# Fitting a Nanobody to a HicB-like Antitoxin Domain

The surface considered here was a helical face, with an adjoining strand, of a bacterial HicB-like antitoxin domain-containing protein. The binder was a nanobody of 116 residues. All structures and binding outcomes below were predicted by computation, and none came from an assay.

Target sequence: MGRRSLTVKKIRKTRRFTVVLERDEDGSYVASIPALAGCHTQGRSVDQAMRRIREAAELWLEVHRERRGGSLPTFDLVGVQQLDLPA

Starting nanobody: EVQLVESGGGLVQAGGSLRLFCAASGFTLIDGLTAWLRQAPGKRREWVALIFSDGSTNYADSVKDRFTISRDNAKNTVSLQMNSLKPEDTAIYFCARSLGGGRVLWGQGTQVTVSS

Folding the sequences together gives this model.
């Protein structure tokens, strides 16, 4: 009934996160994940930035899970807009 | 038998500086992402600084331009130089290393107290 014949890590649900890629003044690519506060990184190419944001997000999520039981709000991407504002 | 051990914490006056060290044994830090995080009393743990395998770095906005993360590959250590310290920087500081597959190795933490 409650018997387990294998020692297997629990399978985690796949969660979708929006990554925003931007190019900064020095030509570096900055990747960030809005749903994960402070989760951002940079790379010399899009590919490098994407690899690094995946690694940073994995660490961020593991820290969050250990601290709070892993609950996160879920958002569906609807769109991304740019605004021109006086600054 | 893998370990992370933090050191260098202590009491410091506001405006002062402190350097924290994270030493790894049983694995090499250059092979992955290492992070400094902190937890103040009554607050949630937050990450502070990241250093990637290629040496590039990332900082939380609250510490940018005041803190510097670096790695010494020969000594297998990561350090956090903390300048212009403020009372709100008071926290237990933790070193963490991603092991892949969603696993994270944590150190025991080192206390930093910034007095006004």
């Amino acid at each position: 009934m409650g018997r387990r014949s294998l020692t297997v890590k629990k399978i985690r649900k796949t969660r979708r996160f929006t990554v925003v890629l931007e190019r900064d003044e020095d030509g570096s690519y900055v990747a960030s994940i809005p749903a994960l506060a402070g989760c951002h990184t940079q790379g010399r190419s899009v590919d490098q930035a994407m690899r690094r944001i995946r690694e940073a997000a994995e660490l961020w999520l593991e820290v969050h899970r250990e601290r709070r039981g892993g609950s996160l709000p879920t958002f569906d991407l609807v769109g991304v807009q740019q605004l021109d504002l006086p600054a | 038998e893998v370990q992370l051990v933090e050191s260098g914490g202590g009491l410091v006056q506001a405006g002062g500086s402190l350097r924290l060290f994270c030493a790894a044994s049983g694995f090499t830090l250059i092979d992955g992402l290492t992070a400094w995080l902190r937890q103040a009393p009554g607050k949630r743990r937050e990450w502070v600084a990241l250093i990637f395998s290629d040496g590039s770095t990332n900082y939380a906005d609250s510490v940018k331009d005041r803190f510097t993360i670096s790695r010494d590959n020969a000594k297998n250590t990561v350090s956090l130089q903390m300048n212009s310290l403020k009372p709100e920087d008071t926290a237990i500081y933790f070193c963490a290393r991603s092991l892949g597959g969603g696993r994270v190795l944590w150190g025991q933490g080192t206390q930093v107290t910034v007095s006004s």

Each candidate was made from the best design so far, the incumbent, and compared with it. Substitutions always refer to the nanobody, whose binding loops are called CDRs. Numbering runs sequentially along each chain and follows no antibody scheme.

## 1. Gly32Asp

The first candidate put an acidic side chain in CDR1. Gly32 had no assignable partners, because the starting nanobody could not be placed reliably on the target. The predicted consequence of Gly32Asp was worse binding. Its placement was also uncertain, so no contact could explain the decline, and the starting design remained the incumbent.

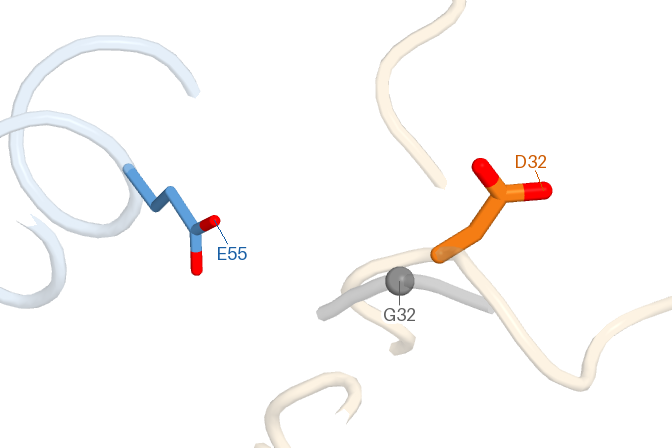
Gly32Asp is shown near target Glu55, with the old side chain in gray, the new one in orange and target residues in blue. Throughout, dashed lines are the polar contacts of just the one model drawn; the text counts only contacts that most of the models share.

## 2. Leu33Glu

Neighboring Leu33, likewise without known partners, was exchanged for glutamate. The modelled grip of this variant on the target loosened. Again no dependable complex emerged to show why, and the substitution was dropped.

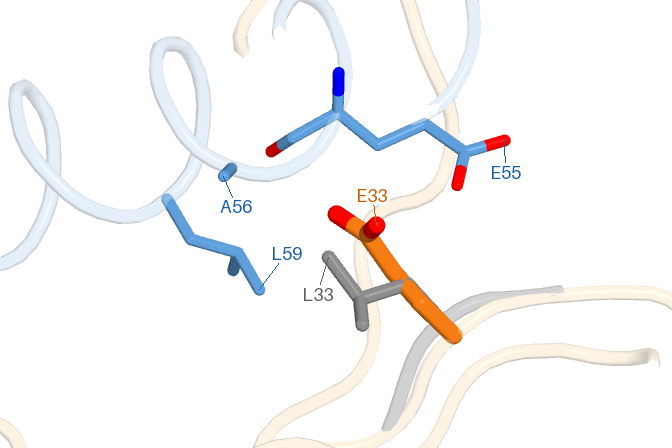
Leu33Glu is shown with target Glu55, Ala56 and Leu59, the old binder overlaid on the new pose.

## 3. Ser56Gly and Val104Pro

This candidate changed Ser56 in CDR2 and Val104 in CDR3, neither of which had established contacts. Calculations indicated that the pair strongly favored complex formation, and it became the incumbent.

The nanobody now took a well-defined position. Gly56 grazed target Arg52, while Pro104 rested against target Glu62, Val63 and Glu66. Glycine permits unusual backbone turns and proline restricts them, so either may have helped shape its loop, but their contributions could not be separated.

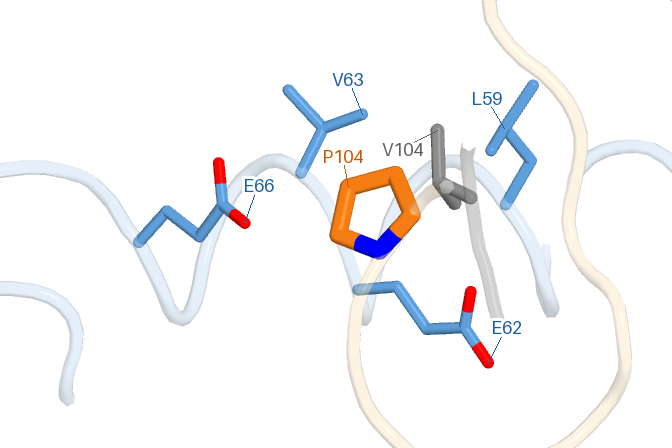
Val104Pro is shown with target Leu59, Glu62, Val63 and Glu66.

## 4. Ser53Arg, Asp54Leu, Gly56Asp and Gly102Tyr

In CDR2, Ser53 hydrogen-bonded to target Glu55 through both backbone and side chain, Asp54 formed a salt bridge with target Arg52, and Gly56 brushed that arginine. In CDR3, the backbone of Gly102 bonded to target Glu62.

The binder bearing all four substitutions was predicted to engage the target far less tightly and was discarded. It no longer had a reliable placement. Removing the serine hydroxyl and the acid at position 54 plausibly cost well-matched polar pairings, though no single change could be blamed.

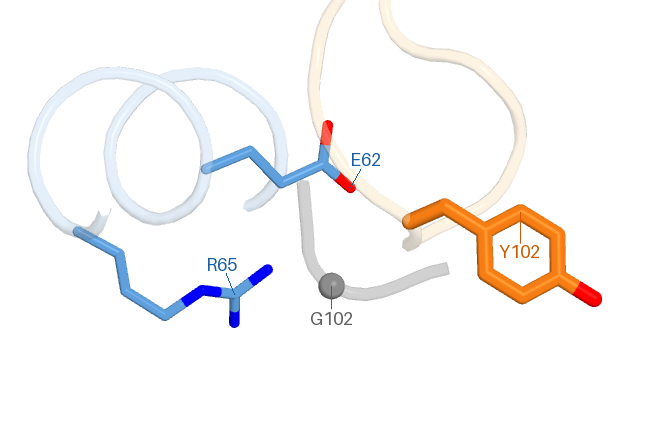
Gly102Tyr is shown with target Glu62 and Arg65.

## 5. Leu33Pro

In the incumbent, Leu33 of CDR1 lay against target Glu55, Ala56 and Leu59. With proline engineered there, the nanobody was expected to be a tighter partner, and Leu33Pro was carried forward.

Pro33 retained only the Glu55 contact, while nanobody Leu50 now reached target Ala56. The compact ring may have stiffened CDR1 or let its neighbors settle closer to the helix.

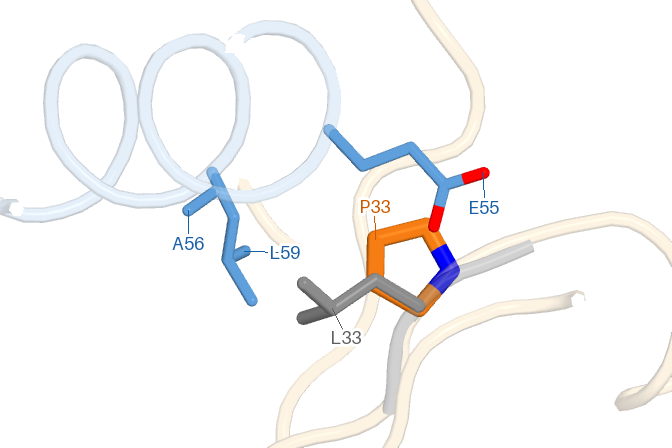
Leu33Pro is shown with target Glu55, Ala56 and Leu59.

## 6. Gly56Val

Gly56, in slight contact with target Arg52, received a branched side chain. For Gly56Val, the computed result was much worse binding, and glycine stayed. The complex lost its defined arrangement. Since glycine had contributed so little contact, the likely explanation was that CDR2 needed its flexibility or its small size.

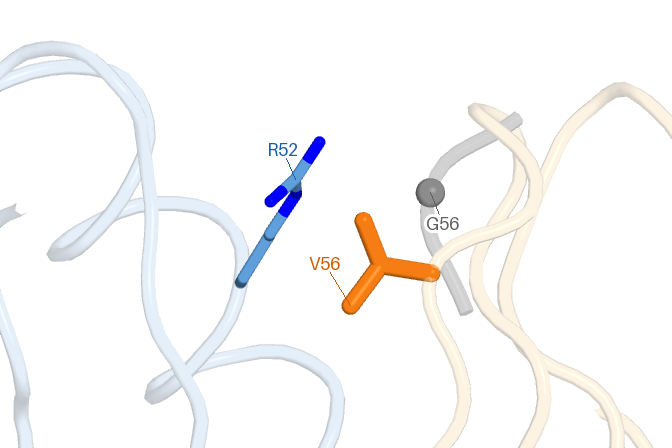
Gly56Val is shown with target Arg52.

## 7. Leu99Met

Leu99 in CDR3, which only skimmed target Glu62, became methionine. The predicted grip neither tightened nor loosened appreciably, so the incumbent stood. Met99 made the same marginal contact, suggesting a peripheral position that accepted either hydrophobic residue. The backbone bond from nanobody Gly102 to Glu62 disappeared without evident cost.

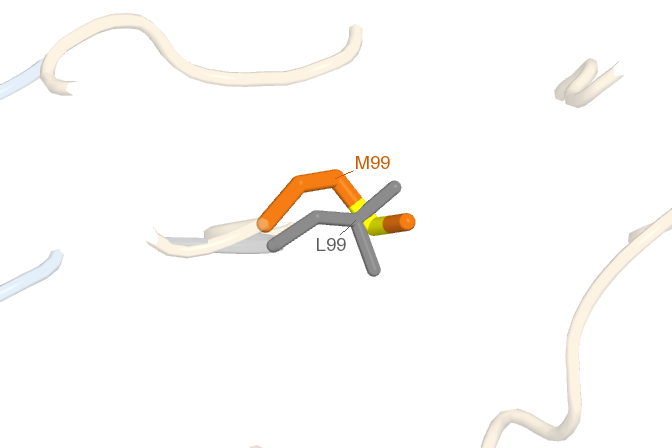
Leu99Met is shown with no target residue close enough to be drawn.

## 8. Ile30Thr, Pro33Leu, Gly102Arg and Pro104Ala

Ile30 had no steady partner, and Pro33 touched target Glu55. The Gly102 backbone bonded to target Glu62 and Arg65, while Pro104 sat against Glu62, Val63 and Glu66. Calculations indicated that these substitutions strongly disfavored complex formation, and none was kept.

Thr30 remained free and Leu33 touched Glu55 and Leu59, but nanobody Leu50 left Ala56. Arg102 and Ala104 made only glancing contacts, and nanobody Arg45 lost its backbone bond to target Arg67, ending up near that like charge. Undoing the earlier gain at position 33 probably contributed, as may the weakened CDR3 contacts.

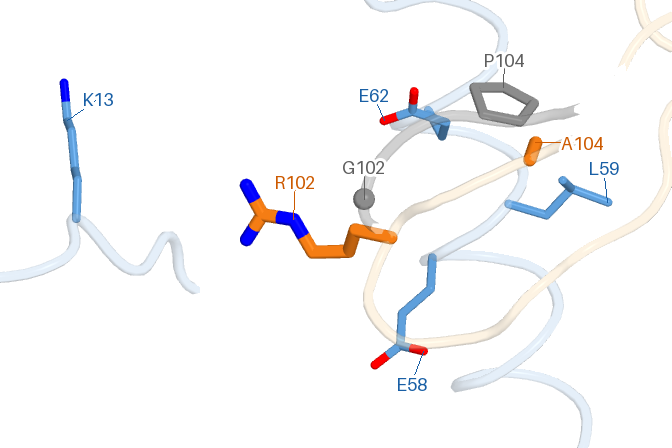
Gly102Arg and Pro104Ala are shown with target Lys13, Glu58, Leu59 and Glu62, the old binder overlaid on the new pose.

## 9. Thr28Ile, Phe52Val, Asn58Ser and Leu99Met

Thr28 in CDR1 made no lasting contact, and Leu99 grazed target Glu62. In CDR2, Phe52 spread over target Thr41, Arg52, Glu55 and Ala56, and Asn58 bonded to the backbone of target His40. The candidate was predicted to engage the target more tightly than the incumbent and replaced it, carrying all four substitutions forward.

Ile28 and Met99 behaved like their predecessors. Val52 touched only Arg52 and Glu55, while Ser58 kept the bond to the His40 backbone and added hydrogen bonding and packing with the histidine itself. The backbones of nanobody Thr57 and Tyr59 now bonded to target Gln42 and His40, respectively. Pro33 reached Leu59, although Gly102 lost its bond to Glu62. Smaller side chains had apparently let CDR2 approach the target strand.

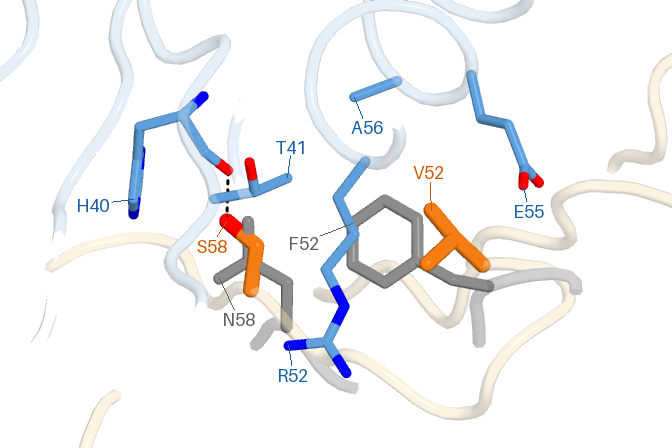
Phe52Val and Asn58Ser are shown with target His40, Thr41, Arg52, Glu55 and Ala56.

## 10. Ile30Ser and Pro104Ala

Ile30 still lacked a partner, whereas Pro104 contacted target Glu62, Val63 and Glu66. With both replaced, the nanobody was expected to be an essentially unchanged partner, and the incumbent was retained.

Ser30 stayed clear of the target, and Ala104 met only Glu62. The wider contacts of proline therefore seemed dispensable in this background.

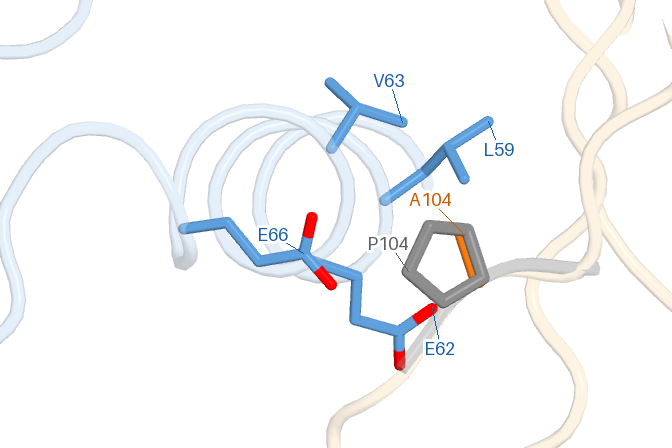
Pro104Ala is shown with target Leu59, Glu62, Val63 and Glu66.

## 11. Ile30Ser and Arg103Tyr

Here the substitution of noncontacting Ile30 accompanied one at Arg103, a CDR3 residue lightly touching target Glu62 and Glu66. For this pair, predicted binding held, and neither change was adopted.

Ser30 again had no partner. Tyr103 leaned on target Arg65 and nanobody Leu37 gained contact with Val63, while Pro104 and Trp106 lost their interactions with Glu66. These gains and losses may have roughly balanced.

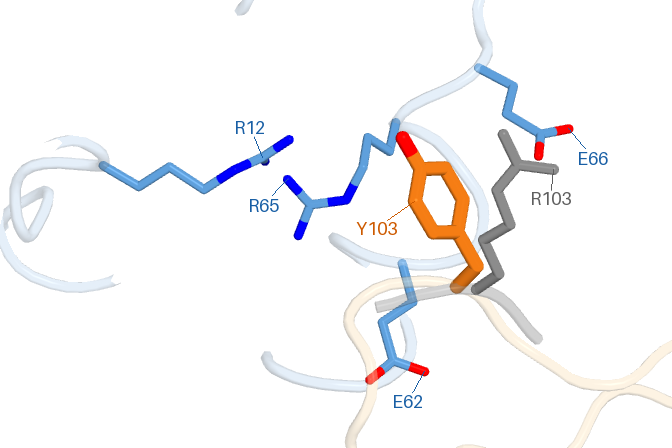
Arg103Tyr is shown with target Arg12, Glu62, Arg65 and Glu66.

## 12. Gly56Gln, Ser58Gln, Arg97Leu and Arg103Tyr

Gly56 brushed target Arg52, and Ser58 was closely engaged with target His40. In CDR3, Arg97 grazed target Leu59, and Arg103 grazed Glu62 and Glu66. The modelled grip of this variant loosened greatly, leaving the incumbent in place.

Gln56 lay against Arg52, Tyr103 against Arg65, and Leu97 made only faint contacts. Gln58 kept just the bond to the His40 backbone, and nanobody Thr57 and Tyr59 both lost their bonds to the strand. Arg103Tyr had been tolerated before, so the longer CDR2 side chains were likely culprits, though Arg97Leu could not be excluded.

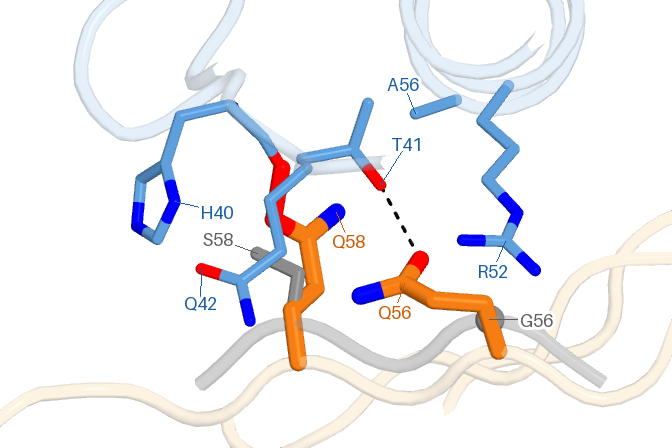
Ser58Gln and Gly56Gln are shown with target His40, Thr41, Gln42, Arg52 and Ala56.

## 13. Ser58Asp, Gly102Ser, Arg103Ser and Pro104Asn

Ser58 bonded to both the backbone and side chain of target His40. Gly102 and Arg103 made light contacts around target Glu62, and Pro104 covered Glu62, Val63 and Glu66. Calculations indicated that the combination markedly disfavored complex formation, so it was set aside.

Asp58 still engaged His40, but not its backbone. The new serines made marginal contacts, and Asn104 bonded to the Glu62 backbone. Elsewhere, hydrogen bonds from nanobody Tyr59 to His40, Ser98 to Glu62 and Trp106 to Glu66 vanished. Strand and helix contacts seemed to have weakened together.

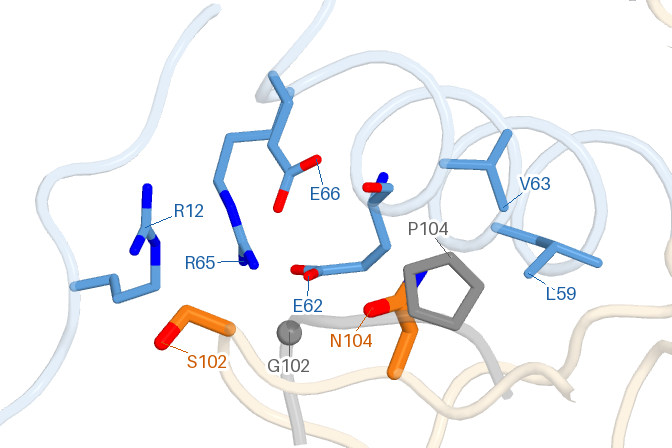
Pro104Asn and Gly102Ser are shown with target Leu59, Glu62, Val63, Arg65 and Glu66.

## 14. Pro33Leu, Thr57Arg, Ser98Gly and Arg103His

Pro33 touched target Glu55 and Leu59, and the Thr57 backbone bonded to target Gln42. Ser98 in CDR3 nestled against Leu59 and bonded to Glu62, while Arg103 skimmed Glu62 and Glu66. This binder was predicted to engage the target much less tightly than the incumbent and was not pursued.

Arg57 and His103 preserved the old contacts. Leu33 reached Ala56, which nanobody Leu50 again lost. Gly98 gave up the serine's packing and hydrogen bond, although the Gly100 backbone found Glu62. Positions 33 and 98 offered the most plausible explanations.

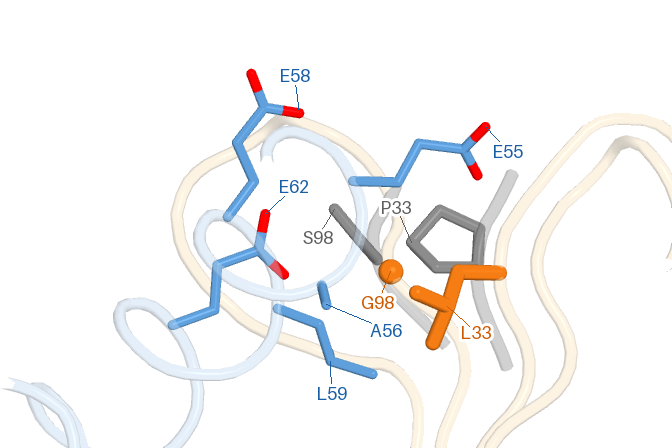
Pro33Leu and Ser98Gly are shown with target Glu55, Ala56, Glu58, Leu59 and Glu62.

## 15. Pro33Lys, Thr34Trp, Ser98Asn and Gly100Asn

Pro33, Ser98 and, more faintly, Thr34 all touched target Leu59. Pro33 also met Glu55, Ser98 bonded to Glu62, and Gly100 grazed Glu62. With these four replaced, the nanobody was expected to be a far looser partner, and the incumbent remained.

Lys33 touched Glu55 without forming a salt bridge, Trp34 added no contact, Asn98 lost the Glu62 bond, and Asn100 had no steady partner. Nanobody Thr57 and Trp106 also lost hydrogen bonds and Pro104 left Val63, although Leu37 reached it. The added bulk may have disturbed the seating on the helix.

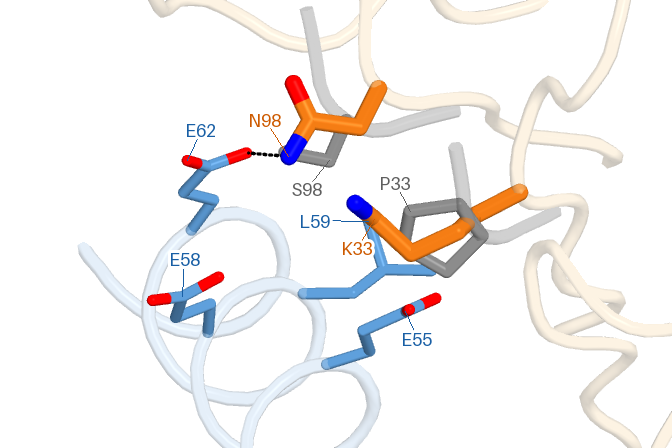
Ser98Asn and Pro33Lys are shown with target Glu55, Glu58, Leu59 and Glu62.

## 16. Val52Phe

Val52, lying against target Arg52 and Glu55, was returned to phenylalanine. For this single reversal, predicted binding worsened sharply, so valine was kept.

Phe52 regained target Thr41 and Ala56, and nanobody Trp106 added packing against Glu66. However, Thr57 lost its backbone bond to Gln42, Asp54 its packing against Arg52, and Pro33 its contact with Leu59. The ring probably acted as a wedge, touching more of the target while holding its neighbors away. This supported a role for Phe52Val in the gain of candidate 9.

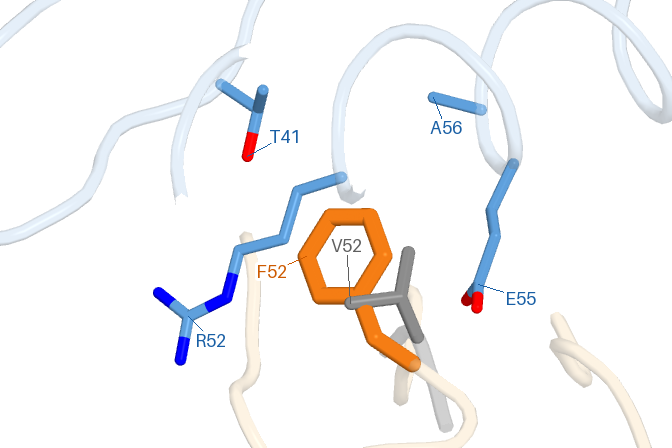
Val52Phe is shown with target Thr41, Arg52, Glu55 and Ala56.

## 17. Ser53Thr, Ser98Gln, Gly101Leu and Gly102Arg

Ser53 bonded to target Glu55, and Ser98 engaged target Leu59 and Glu62. Gly101 and Gly102 brushed Glu62, the latter also Arg65. The computed grip of the variant loosened, and it was not adopted.

Thr53 preserved the Glu55 bonds and added packing. Gln98 lay against Leu59 and Glu62 but bonded to Glu58 instead, while Leu101 and Arg102 remained marginal. The backbones of nanobody Met99 and Gly100 gained bonds to Glu62, and Leu37 reached Val63. These contacts did not explain the decline.

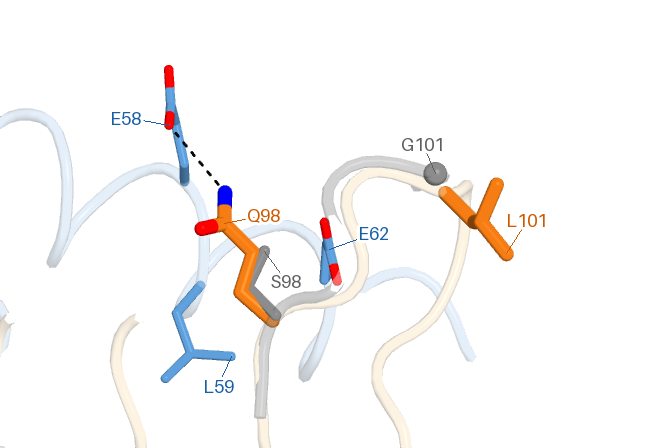
Ser98Gln and Gly101Leu are shown with target Glu58, Leu59 and Glu62.

## What the target wants from a binder

The best design was candidate 9, carrying Thr28Ile, Leu33Pro, Phe52Val, Ser56Gly, Asn58Ser, Leu99Met and Val104Pro. It had a confidently modelled interface and far better predicted binding than the start.

Final nanobody: EVQLVESGGGLVQAGGSLRLFCAASGFILIDGPTAWLRQAPGKRREWVALIVSDGGTSYADSVKDRFTISRDNAKNTVSLQMNSLKPEDTAIYFCARSMGGGRPLWGQGTQVTVSS

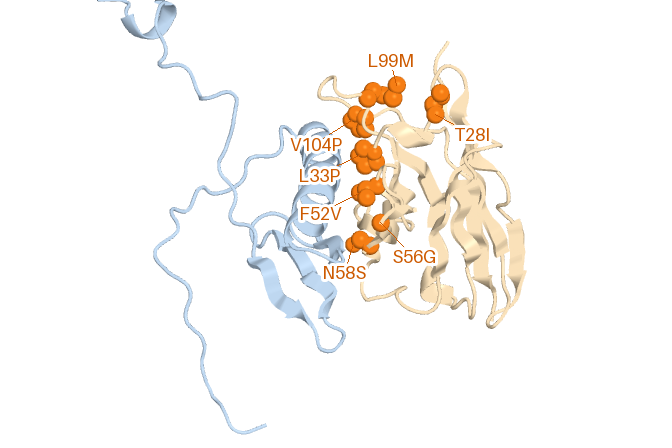
The whole final complex is shown with the target in pale blue, the binder in pale orange and side chains differing from the start as orange spheres.

The predictions favored a compact CDR2, with valine at 52, glycine at 56 and serine at 58, where the backbones of Thr57 and Tyr59 could bond to target Gln42 and His40. Ser53 and Asp54 supplied a hydroxyl for target Glu55 and a negative charge for target Arg52, though neither was tested alone.

On the helix, the models favored proline over leucine at 33, and every candidate replacing Ser98, the partner of target Leu59 and Glu62, fared worse, always alongside other changes. Hydrophobic side chains that were never varied completed the interface: nanobody Trp47 against target Leu59, Trp60 and Val63, Leu50 against Ala56, and Trp106 against Val63. The backbone of nanobody Arg45 bonded to target Arg67. Positions 30, 99, 103 and 104 tolerated some alternatives.

The predictions chiefly argued against an aromatic ring at 52, a side chain at 56, and, less certainly, larger residues at 58 and 98. They favored small side chains that let the loops sit close over large ones that touched more of the target.